# Substitutions in a nanobody against ribosomal protein bS20

The target is the bacterial small ribosomal subunit protein bS20.

Target sequence: MPHHKSCKKRLITAKKRNERNRQNRAMMRSRIKNYRTNVEQMSAEDKAEAVSSMYSLIDSQARKGLMPRSRASRLKARMAAAAAK

Starting nanobody (VHH), numbered sequentially along the chain: EVQLVESGGGVVQPGGSLRLSCAASGFTLSDYLMYWYRQAAGIERELIASIFSDGIIAYVDSVKGRFTISRDNSENTMYLQMNSLRAEDTGLYYCAAIRPRSSRRKAPFYWGQGTLVTVSS

Co-folded model of the target and the binder:
Amino acid sequence: MPHHKSCKKRLITAKKRNERNRQNRAMMRSRIKNYRTNVEQMSAEDKAEAVSSMYSLIDSQARKGLMPRSRASRLKARMAAAAAK
Amino acid sequence: EVQLVESGGGVVQPGGSLRLSCAASGFTLSDYLMYWYRQAAGIERELIASIFSDGIIAYVDSVKGRFTISRDNSENTMYLQMNSLRAEDTGLYYCAAIRPRSSRRKAPFYWGQGTLVTVSS
């Protein structure tokens, strides 16, 4: 394999990126689960604030390219709907 | 000074329609998460509809298909079109606003004074 230095650097970079993506997905699953578990028990103001926090988090994910904009939009709508229950 | 003023409430028969308005001043409505809440006598306020700064809309199941939230950014006003009204829709309707921030501090929450909707036969 003639590109062993370049291939080795690309493999290391890909491995680091994959680990960051796995950690980010785990973080997002945890935050969404915590939100869904707790939101129905919150006061009206706390619900709206929790939605605002999740909205900002999801927008950050979309800006960083960690999820497609269409998925981010649907997820934000779900967060708002869960607070409305 | 941030202010929200609701209007458009009234008395209507079941199956009727009303359009509520929420005029905002002191901030740009499209920069905030905007909500409609209602409160029946003896019950906690319930969130019923939302419109986000990017235009994303959500409804509680009990009003889906009957209520439509919208906004007019040029008038800095949010609306709630309420169709097929039922007796259980009776209550005081509030608009509310919060800035969309991820924060270690609570964002200020702003409320209007409310507009009364009565659905009776």

Every structure and binding outcome here comes from prediction, not measurement.

(1) In the F109N mutant, the binder's predicted hold on the target is weaker, so the starting design remains the baseline. Phe109, in the binder's CDR3 loop, rests against target Glu45 and Ala48. The mutant has no reliably modelled pose, but a small, polar asparagine probably covers this patch of helix less well.

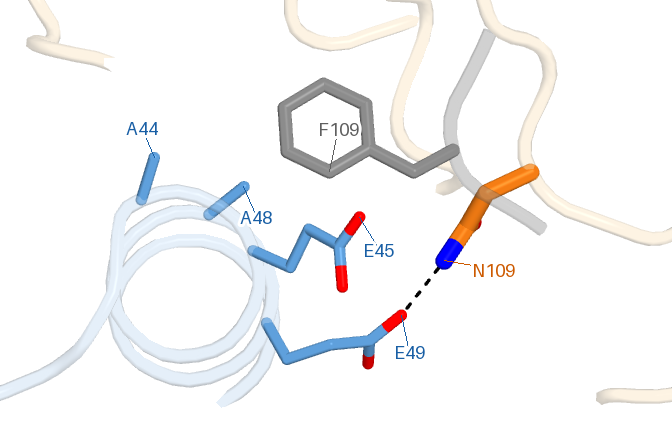
F109N beside target Glu45 and Ala48, with the old side chain gray, the new one orange and target residues blue. The close-ups each come from a single predicted structure, whose polar contacts are dashed; only those that persist from model to model count as bonds in the text.

(2) If the binder carries F52R, it is expected to bind less strongly, and the substitution is dropped. Phe52 in CDR2 lies against target Val51, Tyr55 and Ala80. Arginine's placement is uncertain, but its charge likely suits this largely nonpolar surface poorly.

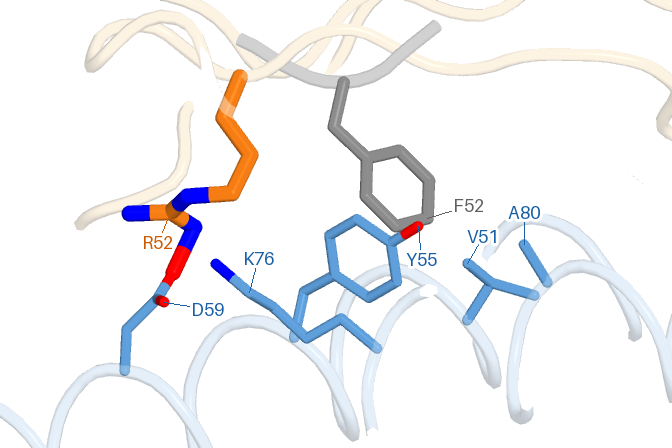
F52R near target Val51, Tyr55 and Ala80.

(3) Per the model, F52I with I56D probably impairs recognition of the target, and neither is kept. Besides replacing the binder's Phe52 ring, the pair puts a charge where CDR2 Ile56 meets target Ser73, Lys76 and Ala77. Lost nonpolar packing is a plausible cause, although the new contacts are unresolved and either substitution could be responsible.

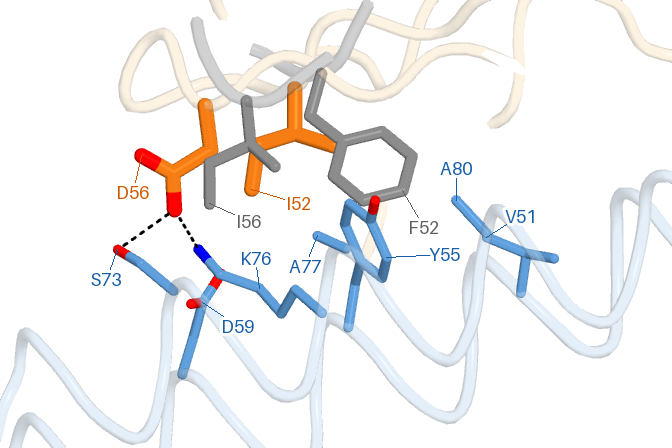
F52I and I56D with target Val51, Tyr55, Ser73, Lys76, Ala77 and Ala80.

(4) Given F52I and F109L, the binder is predicted to engage the target about as before, and the baseline stands. Aliphatic side chains replace the rings facing target Tyr55 and Ala48, with no dependable pose to show their fit. The result suggests that neither ring is essential and casts suspicion on I56D in the preceding mutant, though opposing effects could cancel here.

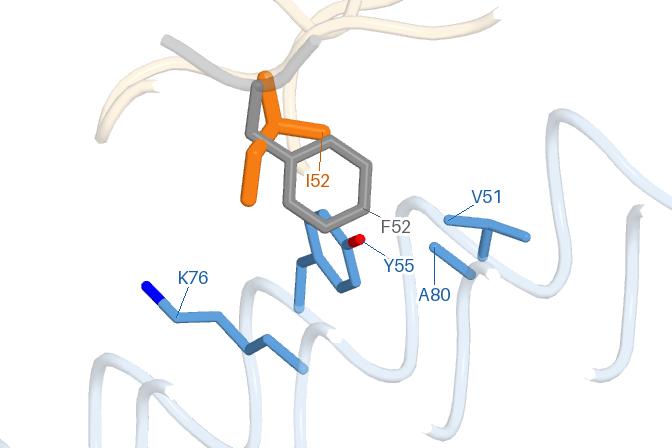
F52I near target Val51, Tyr55 and Ala80.

(5) Where Y35R and R101T are made, predicted affinity slips, and both are discarded. Tyr35 in CDR1 lies on target Ala48 and hydrogen-bonds to its backbone, while the backbone of CDR3 Arg101 bonds to target Ser56. Threonine could in principle keep a backbone bond, making the lost tyrosine the likelier cause, but the mutant's geometry is uncertain.

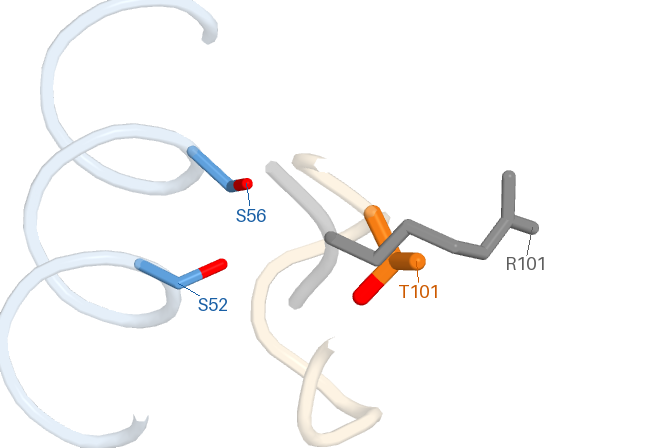
R101T, overlaid on the baseline pose, with target Ser52 and Ser56.

(6) With L33I and K106V, computed binding holds about steady, and the baseline is retained. Isoleucine at CDR1 position 33 touches target Ser52 and Tyr55, as leucine does. Valine at CDR3 position 106 only grazes target Glu49, against which the lysine rests, so that packing appears to contribute little.

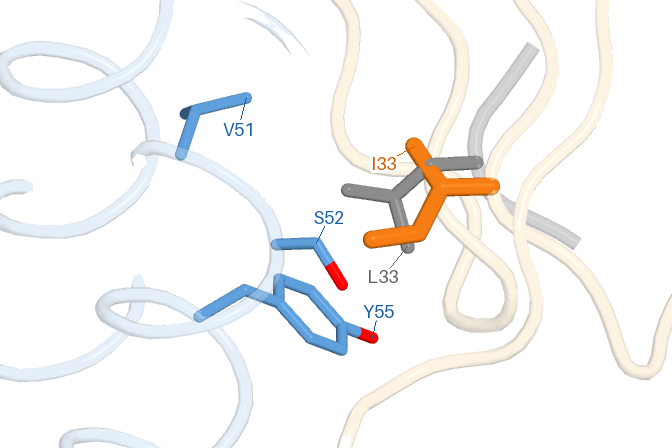
L33I with target Val51, Ser52 and Tyr55.

(7) In the K106R mutant, the modelled hold on the target is essentially unchanged, and the binder keeps Lys106. Arginine preserves the positive charge but scarcely reaches target Glu49, again suggesting that close packing there is dispensable.

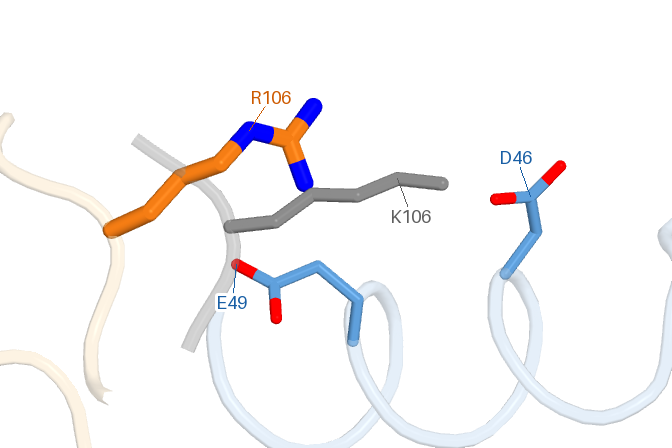
K106R near target Asp46 and Glu49.

(8) If the binder receives Y35R and S53M, it is predicted to bind less strongly, and the pair is rejected. Binder Tyr35 normally sits on target Ala48, whereas CDR2 Ser53 only brushes target Tyr55. Both mutants containing Y35R fare worse, which implicates the tyrosine's packing and hydrogen bond, although neither isolates the substitution or yields a trustworthy pose.

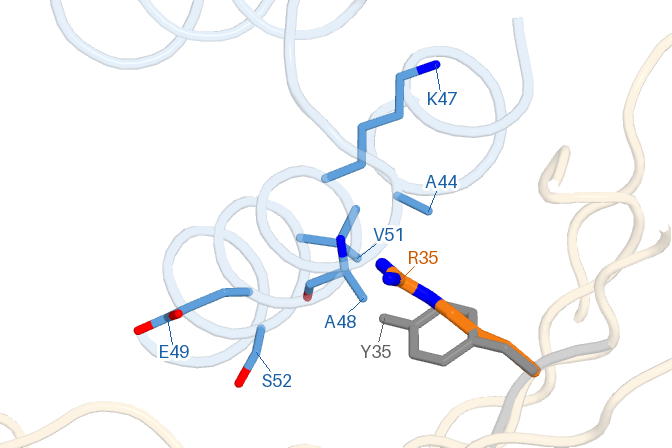
Y35R, overlaid on the baseline pose, near target Ala44, Lys47 and Ala48.

(9) Per the model, D54Y probably impairs recognition, so the aspartate stays. Asp54 in CDR2 packs against and hydrogen-bonds to target Tyr55, and forms a salt bridge with target Lys76. It also lies near the like-charged target Asp59. The new side chain cannot be placed reliably, but losing the salt bridge plausibly outweighs any relief from that repulsion.

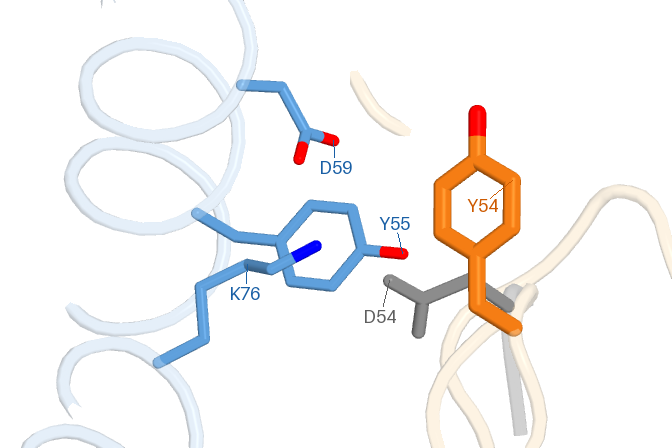
D54Y, overlaid on the baseline pose, with target Tyr55, Asp59 and Lys76.

(10) Carrying P100N, the binder is expected to bind much as before, and the substitution is not adopted. Pro100 in CDR3 hydrogen-bonds through its backbone to target Ser56, while asparagine bonds to target Ser56 and Asp59. The added polar contact may only repay the cost of shedding water.

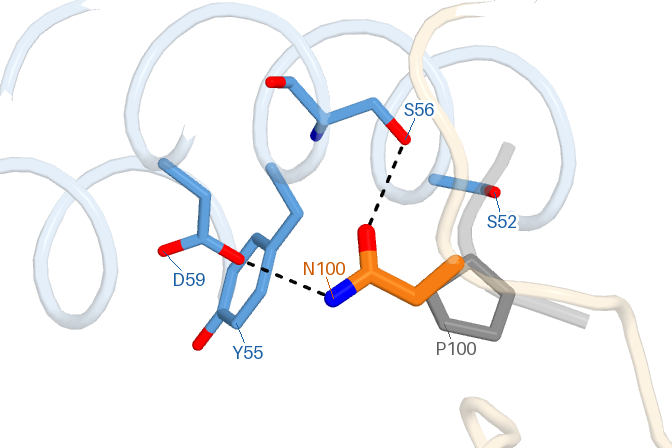
P100N with target Tyr55, Ser56 and Asp59.

(11) Where A58I is made, predicted affinity is roughly preserved, leaving the baseline in place. Ala58 in CDR2 touches target Ala80, and isoleucine extends this contact to target Ala81 and Ala84. However, binder Asp54 loses a hydrogen bond to target Tyr55, and binder Phe109 loses its packing against target Glu45. These changes may offset one another.

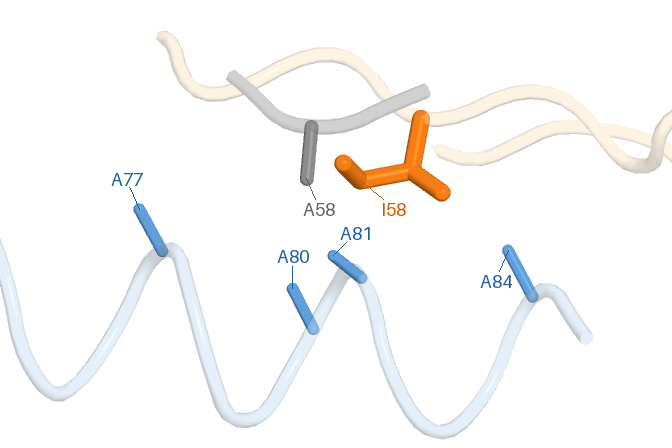
A58I facing target Ala77, Ala80, Ala81 and Ala84.

(12) With F52L and S102G, predicted binding improves, and this mutant becomes the baseline. Binder Leu52 keeps the contact with target Tyr55 but gives up those with Val51 and Ala80. In CDR3, Gly102 only skims target Ser56, to which the serine made a backbone hydrogen bond. These reduced contacts do not explain the gain, and this mutant alone cannot assign it to either substitution.

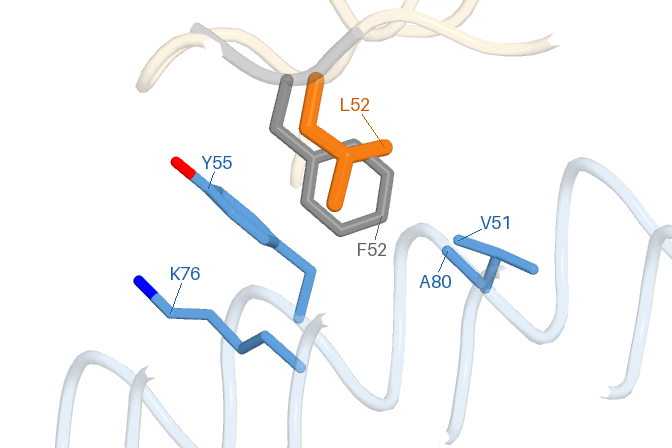
F52L near target Val51, Tyr55 and Ala80.

(13) In the mutant combining L52W and S103T, the predicted hold on the target is far weaker, and neither is carried forward. Binder Leu52 rests on target Tyr55, while CDR3 Ser103 has only marginal contact with target Ser53. Tryptophan may be too bulky for the space beside target Tyr55, though no reliable pose confirms this and the threonine may contribute.

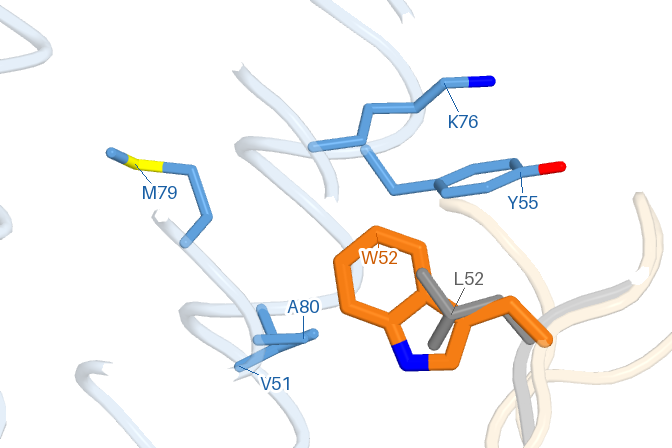
L52W among target Val51, Tyr55, Lys76, Met79 and Ala80.

(14) If L33E is introduced, the binder is expected to bind far less strongly, so leucine is retained. In the current baseline, binder Leu33 sits against target Val51, Ser52 and Tyr55. Glutamate's position is unresolved, but burying a carboxylate there would probably be costly, consistent with the earlier tolerance of nonpolar isoleucine.

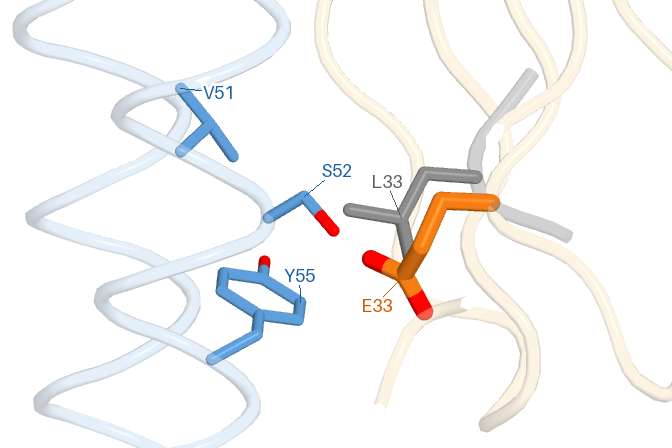
L33E with target Val51, Ser52 and Tyr55.

(15) Per the model, G102L with R105K probably impairs recognition, and the baseline is unchanged. Within CDR3, Gly102 hardly meets target Ser56, and Arg105 has no persistent target contact. The contacts offer no explanation, and the mutant's pose is uncertain. A bulky leucine might disturb the loop's shape.

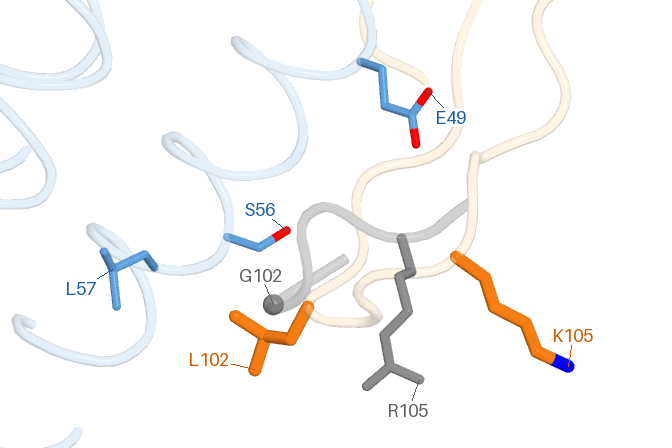
G102L and R105K with target Glu49, Ser56 and Leu57.

(16) Given A107P and F109L, the binder is predicted to bind far more readily, and both enter the baseline. In CDR3, Leu109 keeps the packing against target Glu45 and Ala48, while position 107 trades a glancing contact with target Glu49 for one with Ser52. Elsewhere, binder Leu52 gains contact with target Ala80, and binder Ile56 with target Ser73. Proline may stiffen the loop and leucine may let the binder seat more closely, but their contributions are not separated.

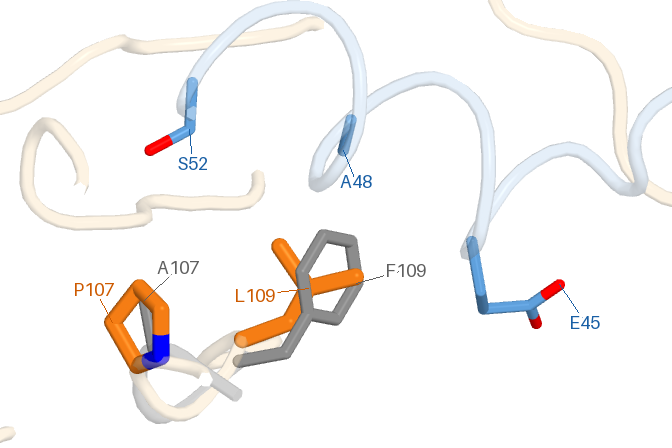
A107P and F109L with target Glu45, Ala48 and Ser52.

(17) Where D54M and L109R are made, computed affinity falls sharply, and both are discarded. Methionine cannot form binder Asp54's salt bridge with target Lys76, and arginine brings a charge to the spot where binder Leu109 covers target Glu45 and Ala48. With no dependable pose, either could be responsible. Any attraction to target Glu45 is apparently too little to compensate.

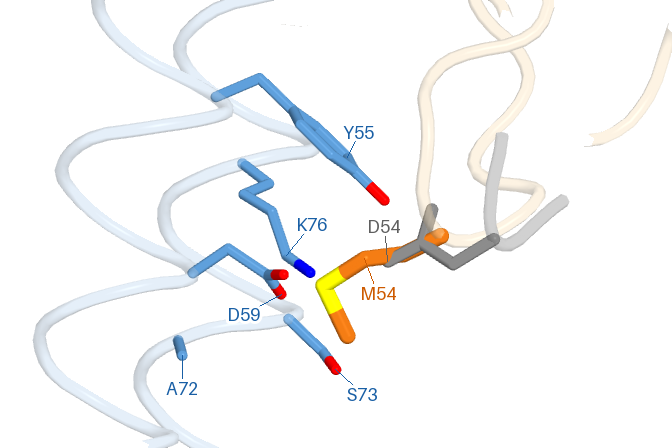
D54M, overlaid on the baseline pose, near target Tyr55, Asp59 and Lys76.

(18) With G102S, modelled binding improves, and the restored serine joins the baseline. Binder Gly102 only grazes target Ser56 and serine makes no lasting target contact, so direct contacts do not account for the gain. Serine may restrain the loop better than glycine without the bulk of leucine. The result also suggests that F52L drove the gain in mutant 12, although the surrounding loop has since changed.

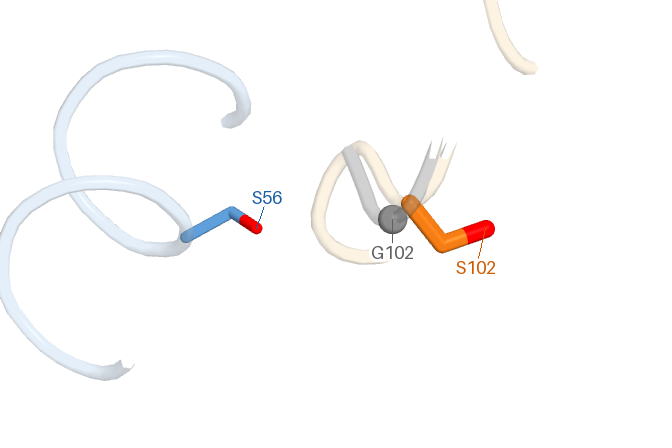
G102S near target Ser56.

Mutant 18 is the best design overall. It differs from the start by F52L, A107P and F109L, has a confidently modelled interface, and is predicted to bind far better.

Final sequence: EVQLVESGGGVVQPGGSLRLSCAASGFTLSDYLMYWYRQAAGIERELIASILSDGIIAYVDSVKGRFTISRDNSENTMYLQMNSLRAEDTGLYYCAAIRPRSSRRKPPLYWGQGTLVTVSS

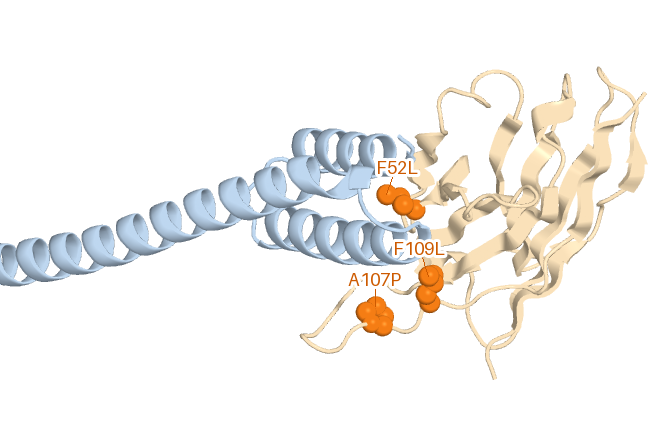
The final complex, with the target pale blue, the binder pale orange and the side chains introduced by F52L, A107P and F109L as orange spheres.

The predictions favor a binder that covers this target's helices with medium-sized nonpolar side chains. Binder Leu33 and Leu52 cover the patch formed by target Val51, Tyr55 and Ala80, and binder Leu109 lies on target Glu45 and Ala48, doing best alongside binder Pro107. Binder Ile56, Ala58, Leu47 and Val60 extend the contact along the target from Ser73 to Ala84.

Among polar contacts, the predictions favor keeping binder Asp54 paired with target Lys76, and probably binder Tyr35 bonded to the backbone of target Ala48. In the final model, framework Tyr37 also bonds to the backbone of target Ala44, the CDR3 backbone bonds to target Ser52 and Ser56, and binder Arg101 and Lys106 form salt bridges with target Glu49, though the lysine is replaceable in the starting design. Serine is preferred at binder position 102, while extra contacts from positions 58 and 100 bring no predicted benefit.

On the binder, the predictions disfavor glutamate at 33, arginine at 52, asparagine at 109 and loss of the acid at 54. On the weaker evidence of paired substitutions, they also argue against a charge at 35, 56 or 109, tryptophan at 52 and a bulky side chain at 102.